Our target is a C_GCAxxG_C_C family protein from Muribaculaceae.

Here is its sequence: MENMKYTLDQRVERARQLRAQGYNCAQCLLLSFDDIIEGDSRLLADISHGFGSGLGASGEICGAVTGSAMVLGLVHKDLPRPELYRHVREAVTAFDNLEGYTDCRDLKKEGGKPCIDLITDAVALLHNRLSAQDA

And here is the starting nanobody, numbered sequentially like the target: QVQLVQSGGGLVQAGGSLRLSCAASVRISDLVLAGWYRQAPGKQRELVADIYHNGRTYYADSGKGRFTISRDNAKNTVYLQMNRLKPEDTAVYYCHAFLLSKGPSNAWGQGTQVTVSS

Here is the predicted structure of the unmutated complex.
């Protein structure tokens, strides 16, 4: 984790660029951390592809949240399960506290922010937490 | 750029209480979230508590039930009340704030030592 190459601004901009290339929210989240996660980027994009629009457009959990869980699973692959689950729970809670919901169907209600803003918010939240742990 | 100035901290016996303060250079209501991290010697920095723009809070398990985060918008200050302190609470505590209004940005306080003696 001490090898983060992107600054916060760079990571957010990378997520915007991925979105502009047509990647979904889960893909954008996961691949914007490609400086610190291990794995073939094509495989990572393929695995995360089905999580878009709340799990294949079912309106369930937001891909920015599941994408965060995927990053944490890769970054913390050597942690005991209770420790990994704590990190994931904190990320889910942070997103829920910030946005008010975790499900795509709820986040897209009238007055909700665009998906790109949900993605960049989640990217920033996760970046901050990982950076804070490296200090 | 957001500036955070911490105060409070120090030495206290186990079972005692401390209140940490963090004064912000911007209005607290303009922050997405503010909170506290801590770092004990030889450990990674860990989240202690957050308070969000809408008043929602989060408490890490290590301090849940003993710590209370709050804010005073008139004083632009966030507080961490720590009760029933234990030796394992000994750490440097850092105030943290997150802002989105000019794009994502973070601010950290200078750190304050909390030492809990047995």
């Amino acid at each position: 984790m001490e090898n983060m190459k992107y600054t916060l601004d760079q990571r957010v901009e990378r997520a915007r660029q991925l979105r502009a290339q047509g990647y979904n929210c889960a893909q954008c989240l996961l691949l914007s951390f490609d400086d610190i996660i291990e794995g073939d980027s094509r495989l990572l994009a393929d695995i995360s592809h089905g999580f878009g629009s709340g799990l294949g457009a079912s309106g369930e959990i937001c891909g920015a949240v599941t994408g965060s869980a995927m990053v944490l699973g890769l970054v913390h692959k050597d942690l005991p399960r209770p420790e990994l689950y704590r990190h994931v729970r904190e990320a889910v809670t942070a997103f829920d506290n910030l946005e008010g919901y975790t499900d795509c169907r709820d986040l897209k209600k009238e007055g909700g922010k665009p998906c790109i803003d949900l993605i960049t918010d989640a990217v920033a939240l996760l970046h901050n937490r990982l950076s804070a742990q490296d200090a | 750029q957001v500036q955070l100035v911490q105060s409070g901290g120090g030495l206290v016996q186990a079972g005692g209480s401390l209140r940490l303060s963090c004064a912000a250079s911007v209005r607290i209501s303009d922050l997405v979230l503010a909170g506290w991290y801590r770092q004990a010697p030889g450990k990674q920095r860990e989240l202690v508590a957050d308070i969000y723009h809408n008043g929602r809070t989060y408490y890490a398990d290590s301090g849940k039930g003993r710590f209370t985060i709050s804010r005073d918008n008139a004083k632009n200050t966030v507080y961490l009340q720590m009760n029933r302190l234990k030796p394992e609470d000994t750490a440097v505590y850092y105030c943290h704030a997150f802002l989105l209004s000019k794009g994502p940005s973070n601010a950290w306080g200078q750190g304050t030592q909390v030492t809990v003696s047995s």

Nothing here has been tested at the bench: the structures and all effects on binding are computed predictions.

We begin with P104Y, in the binder's CDR3, where the proline rests against target L8 and V12. Predicted affinity rises. The tyrosine keeps those contacts, reaches on to target T120, D121 and A124, and hydrogen-bonds to T120 and to both the side chain and backbone of D121. A large ring with a polar tip seems to suit this partly greasy, partly polar surface. This variant becomes the baseline.

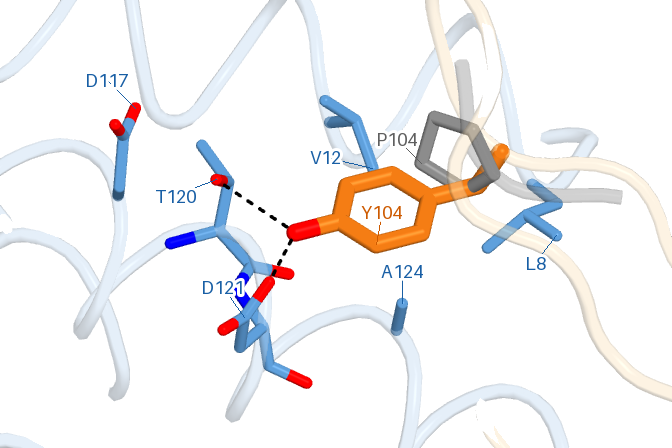
P104Y near target L8, V12, T120 and D121, with the old side chain gray, the new one orange and the target's residues blue. These views use one predicted model apiece and draw its polar contacts as dashes; the text follows the consensus of the predictions, so the two can differ.

Now Y104L, replacing the tyrosine that spans target L8 to A124. This is predicted to bind worse. Leucine reaches only L8 and V12, and although binder L100 now meets target D121, that apparently cannot make up for the lost reach and hydrogen bonds. We keep the tyrosine.

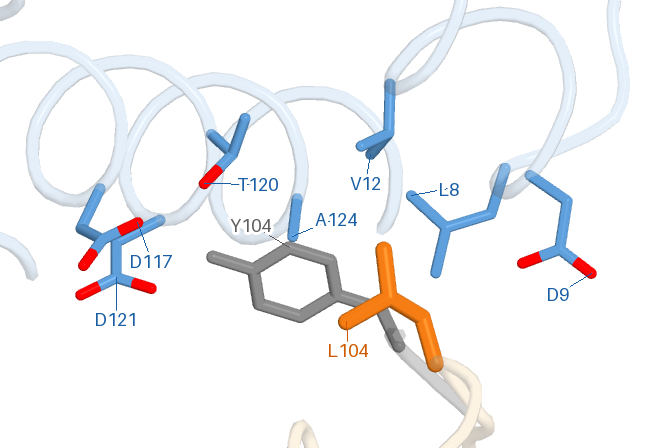
Y104L, with target L8, V12, T120, D121 and A124.

Over in CDR2, we try N54R. The asparagine hydrogen-bonds to the backbone of target N97. The swap is predicted to be deleterious. Arginine bonds to the backbone of target L98 instead, while binder H53 loses its own bond there and simply leans on that residue. The long side chain probably disrupts an arrangement that the short amide fits, so N54 stays.

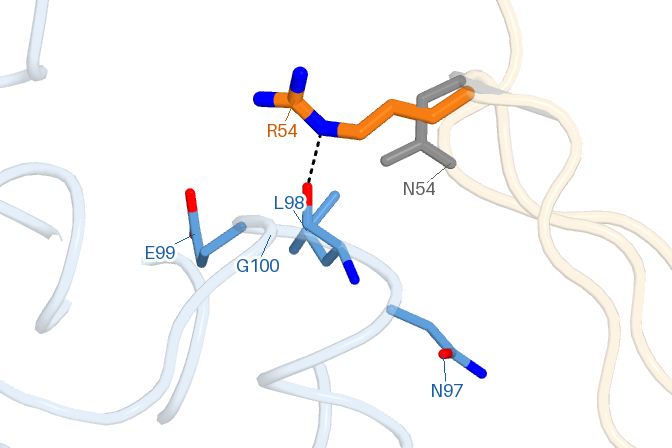
N54R beside target N97, L98 and E99.

Next comes Y52L+S105L. In CDR2, Y52 lies against target A94, N97 and L98; in CDR3, S105 only grazes target L8. The result is a large predicted loss, and the pair is dropped. The complex can no longer be modelled with confidence. I suspect the tyrosine, which has more contact to lose, but this variant cannot separate the swaps.

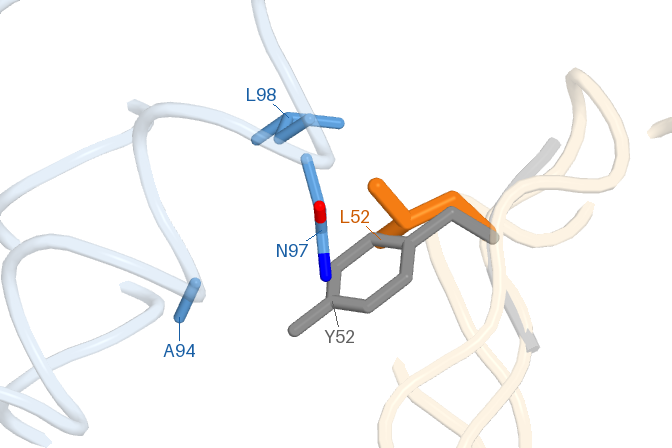
Y52L, laid onto the baseline's pose, with target A94, N97 and L98.

Back in CDR3, take F98L, where the baseline's phenylalanine touches target A124. This one is predicted to be beneficial. The leucine holds on to A124 and adds target L125, so a branched aliphatic side chain may nestle against this helix better than a flat ring. We carry F98L forward.

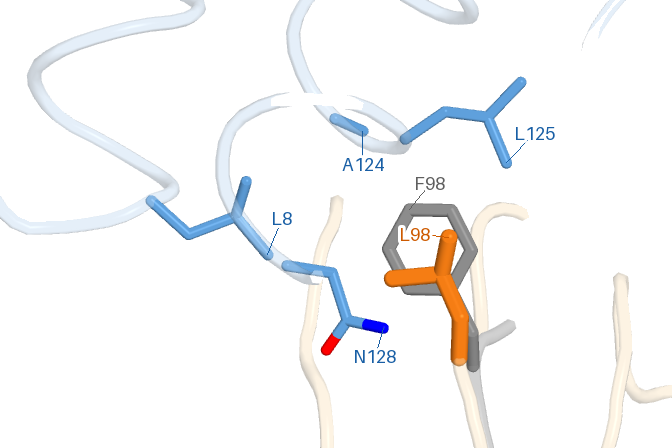
F98L facing target A124, L125 and N128.

Two residues along is L100V, at a leucine with no consistent target contact. It is predicted to be neutral. Valine makes no lasting contact either, which probably explains the indifference. A hydrogen bond appears between binder Y37 and target R129, with no evident payoff, and the baseline stands.

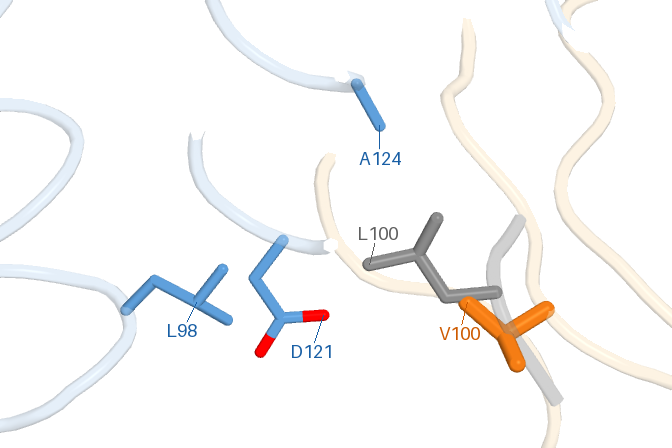
Binder swap L100V, with target L98, D121 and A124.

What about Y52Q, exchanging the ring that covers target A94, N97 and L98 for an amide? Predicted affinity falls sharply. No reliable binding pose emerges, so I can only infer that a flexible polar side chain is a poor substitute for the ring's broad face. We stay with Y52.

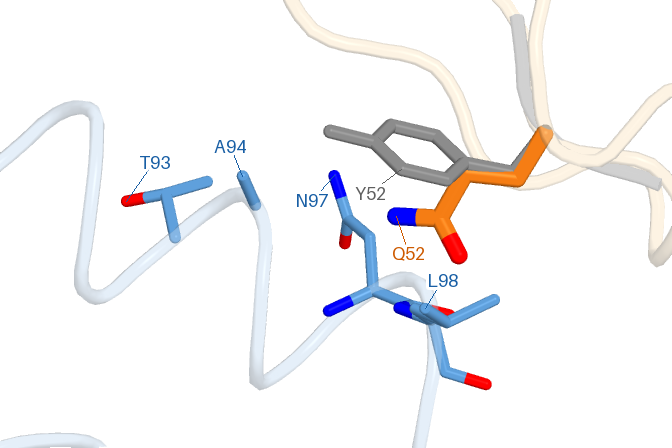
Y52Q superimposed on the baseline's pose, near target A94, N97 and L98.

Y52H offers that same target patch, A94, N97 and L98, a different ring. It is predicted to bind far worse and is set aside. The docking is again uncertain. Histidine is smaller and more polar than tyrosine, which suggests that aromatic character alone is not enough.

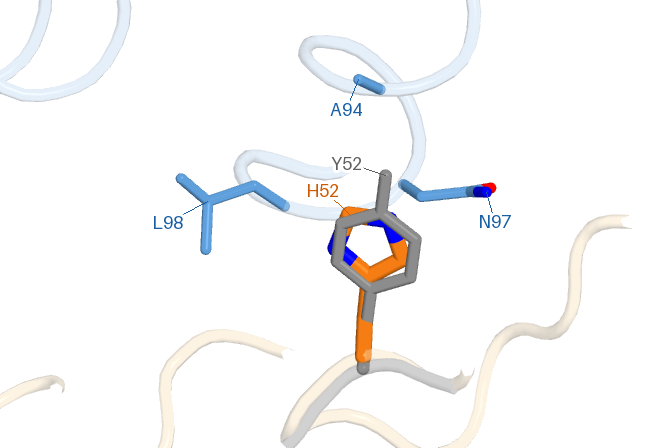
Y52H placed in the baseline's pose, beside target A94, N97 and L98.

Then we have Y52Q+L98N, changing the tyrosine on the target's A94 patch and the binder leucine that touches target A124 and L125. The pair is predicted to be very harmful, and neither swap is kept. There is no trustworthy pose to inspect. Since Y52Q alone already does this, we learn little about asparagine at binder position 98.

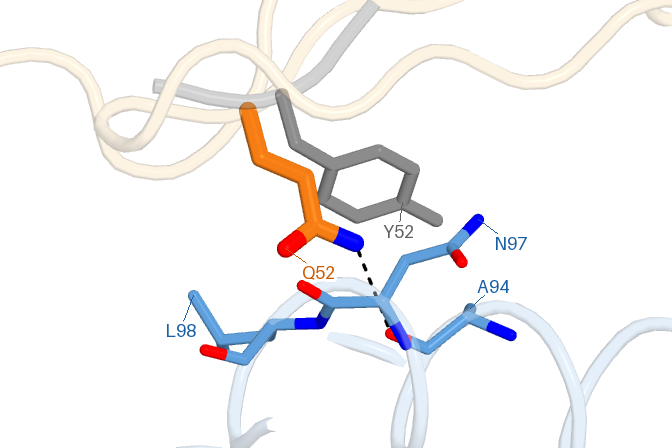
The Y52Q swap, with target A94, N97 and L98.

With H96S+N106Y we change two CDR3 residues that both hydrogen-bond to target N128. Here we get a predicted loss. The new tyrosine still bonds to N128 and presses against it, but the serine makes no stable contact, and binder L98 slips off target L125. Either the shortened side chain or the added bulk could be responsible. The baseline is unchanged.

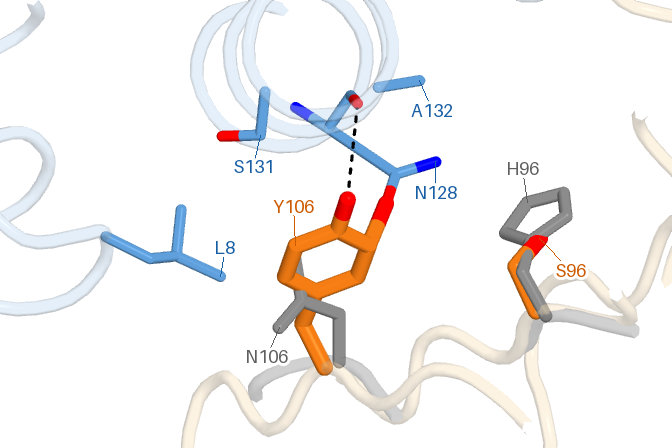
H96S+N106Y around target N128, S131 and A132.

Returning to CDR2, we try Y52R+N54T. Y52 covers target A94, N97 and L98, and N54 bonds to the backbone of N97. Predicted affinity falls steeply, and we discard both swaps. The binder cannot be placed with any certainty. Losing the ring is a plausible cause, although the threonine may contribute.

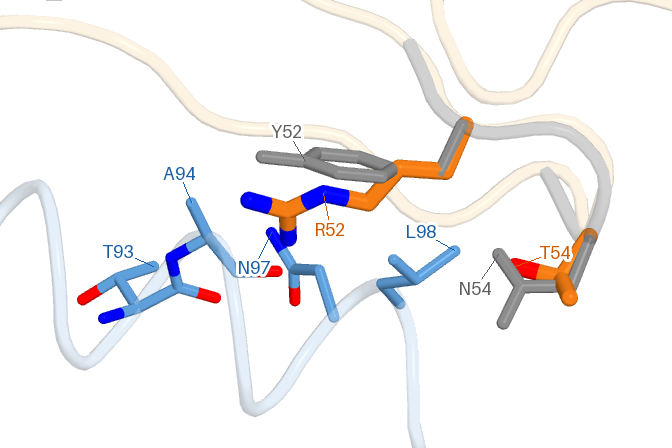
Y52R+N54T overlaid on the baseline's pose, with target T93, A94, N97 and L98.

Y52N puts a short amide where the tyrosine meets target A94, N97 and L98. This is predicted to be strongly deleterious, so Y52 remains. As with glutamine, the pose is unresolved, and the likely problem is too little nonpolar surface to cover the patch.

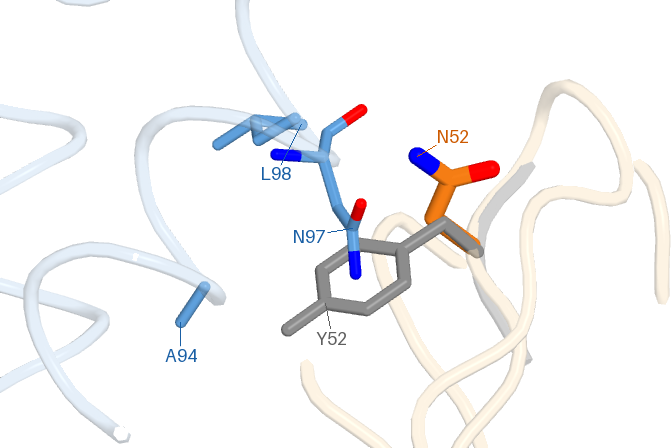
Y52N set into the baseline's pose, facing target A94, N97 and L98.

Now consider L33V+T57I. L33, in CDR1, just brushes target L125, and T57, in CDR2, just brushes target N97. Together the swaps are predicted to be helpful. The new residues touch the same partners just as lightly, so the contacts do not explain it, and neither swap can be singled out. Both enter the baseline.

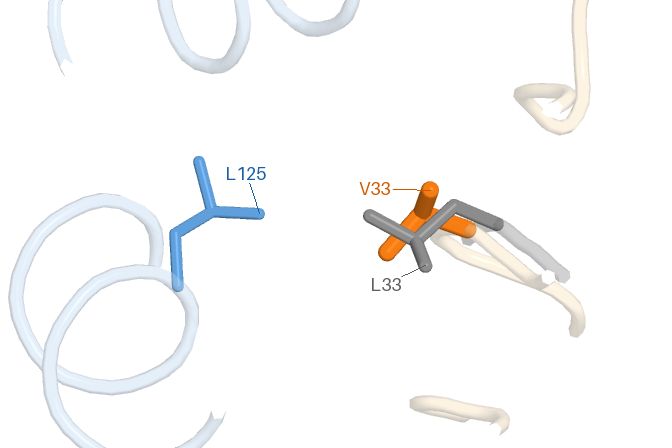
L33V next to target L125.

Y52T brings a small, branched side chain to the tyrosine's place against target A94, N97 and L98. We see a large predicted loss. This time there is a pose to read: threonine touches N97 and L98 but misses A94. Binder H96 and N106 settle against target N128, and framework Q39 bonds to the backbone of target A135, apparently without compensating. The ring's full coverage seems to matter, and we retain it.

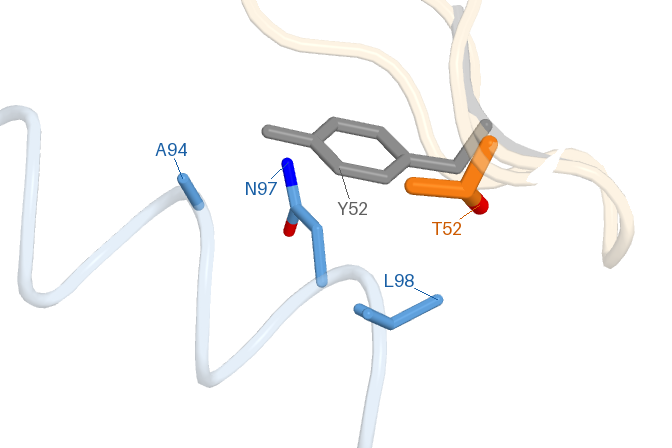
Y52T, with target A94, N97 and L98.

Y104F removes just the hydroxyl from the tyrosine that hydrogen-bonds to target T120 and D121. The variant is predicted to bind much worse. The ring still touches target L8, V12, T120 and A124, but the bonds to T120 and D121 vanish. New backbone hydrogen bonds, from F104 to target D9 and from binder Q39 to target A135, do not rescue it. This points to the hydroxyl, though the contacts leave unclear why phenylalanine costs more than leucine did. Y104 stays.

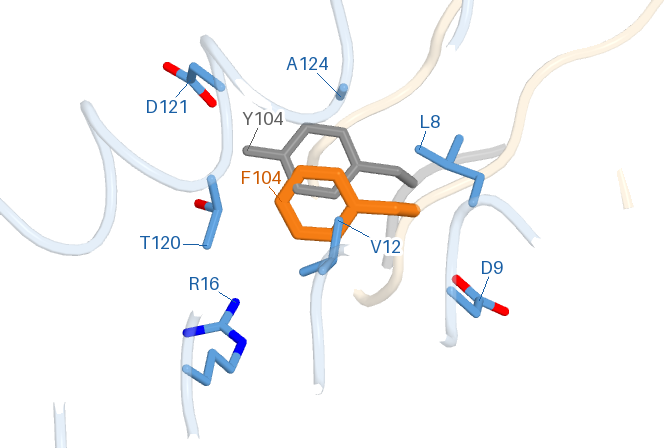
Y104F among target L8, D9, V12, T120, D121 and A124.

With Y104G, the whole side chain bridging target L8 and V12 to T120, D121 and A124 goes. That is predicted to be very harmful, and we leave it behind. Glycine hardly reaches even L8, and may also loosen the loop. Binder R56 gains a salt bridge to target D96, and binder L100 meets target D121, but these seem small recompense.

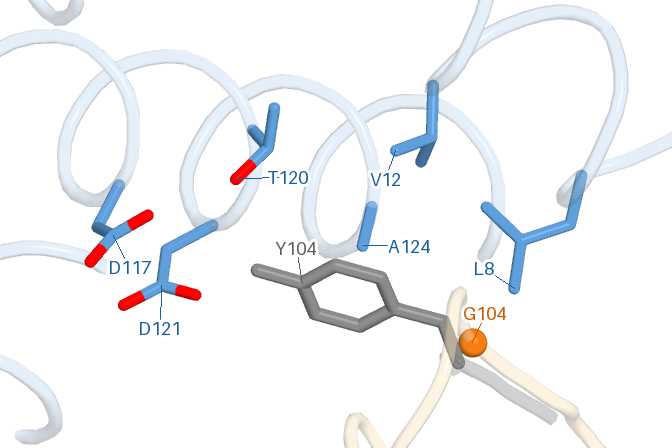
Y104G, with target L8, V12, T120, D121 and A124.

Next is V32I+L98I. Binder V32, in CDR1, touches target L98, while the binder's own L98 touches target A124 and L125. Predicted affinity rises. I32 keeps its partner, and I98 adds target N128 to its contacts, although binder R56 loses a hydrogen bond to the backbone of target D96. Snugger hydrophobic packing is a reasonable guess, with the credit undivided between the swaps. This is our new baseline.

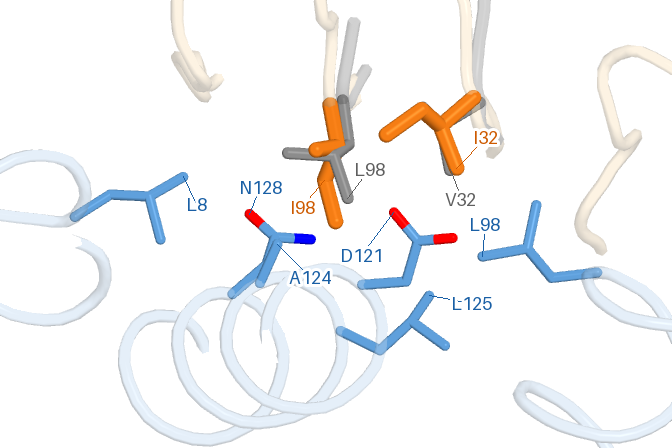
Binder swaps V32I+L98I, with target L98, A124, L125 and N128.

Y104K puts a positive charge in place of the tyrosine that bonds to target T120 and D121. It is predicted to bind worse. Lysine touches all the same target residues and forms a salt bridge with D121, but lacks the tyrosine's hydrogen bonds. Elsewhere, binder R56 regains its bond to target D96, and binder L47 leaves target E90. A charge on a flexible chain seems no match for a hydroxyl held on a rigid ring, so the baseline stands.

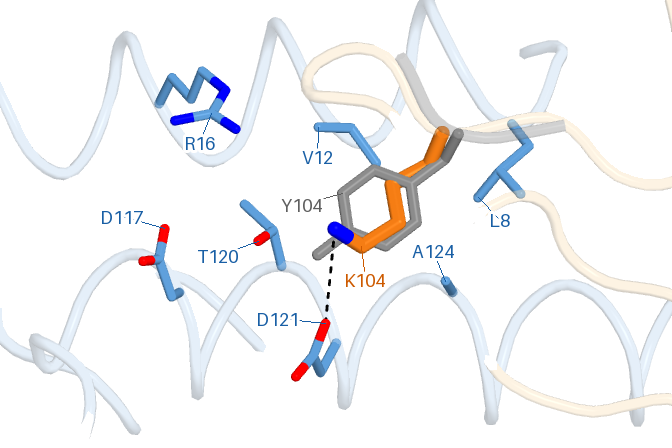
Y104K near target L8, V12, T120, D121 and A124.

That leaves the best design carrying V32I+L33V+T57I+F98I+P104Y, with a confidently modelled interface and predicted binding far better than at the start.

Here is its sequence: QVQLVQSGGGLVQAGGSLRLSCAASVRISDLIVAGWYRQAPGKQRELVADIYHNGRIYYADSGKGRFTISRDNAKNTVYLQMNRLKPEDTAVYYCHAILLSKGYSNAWGQGTQVTVSS

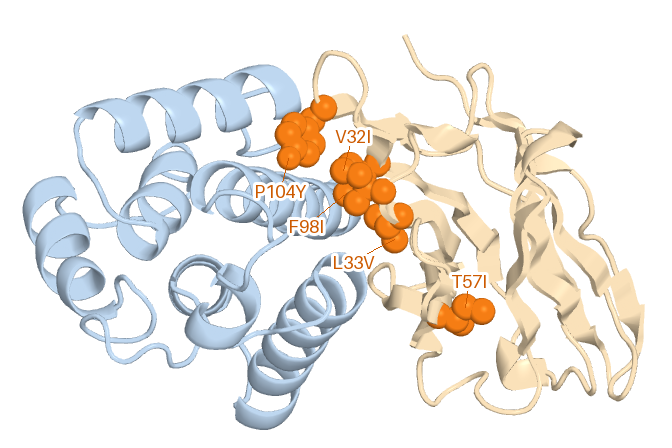
The whole final complex, with the target pale blue, the binder pale orange and the side chains that differ from the start as orange spheres.

So what does this target want? The predictions favor two tyrosines above all. Binder Y104 lays its ring across target L8, V12 and A124 and hydrogen-bonds to T120 and D121. Binder Y52 covers target A94, N97 and L98. They also favor branched aliphatic side chains at binder 98, against target A124 and L125, and at binder 32, against target L98, though the isoleucines were only tried together. V33 and I57 likewise come as a pair, for no clear reason.

Around these, the predictions favor keeping the binder's polar contacts: N54 to the backbone of target N97, and H96 and N106 to target N128. Framework Y37, R45 and W108 rest on target A132, but were never varied.

What they argue against is replacing either tyrosine, even with another ring, putting arginine at binder 54, or combining S96 with Y106. And a new salt bridge or hydrogen bond is no assurance of a predicted gain when it comes at the cost of the contacts these residues already make.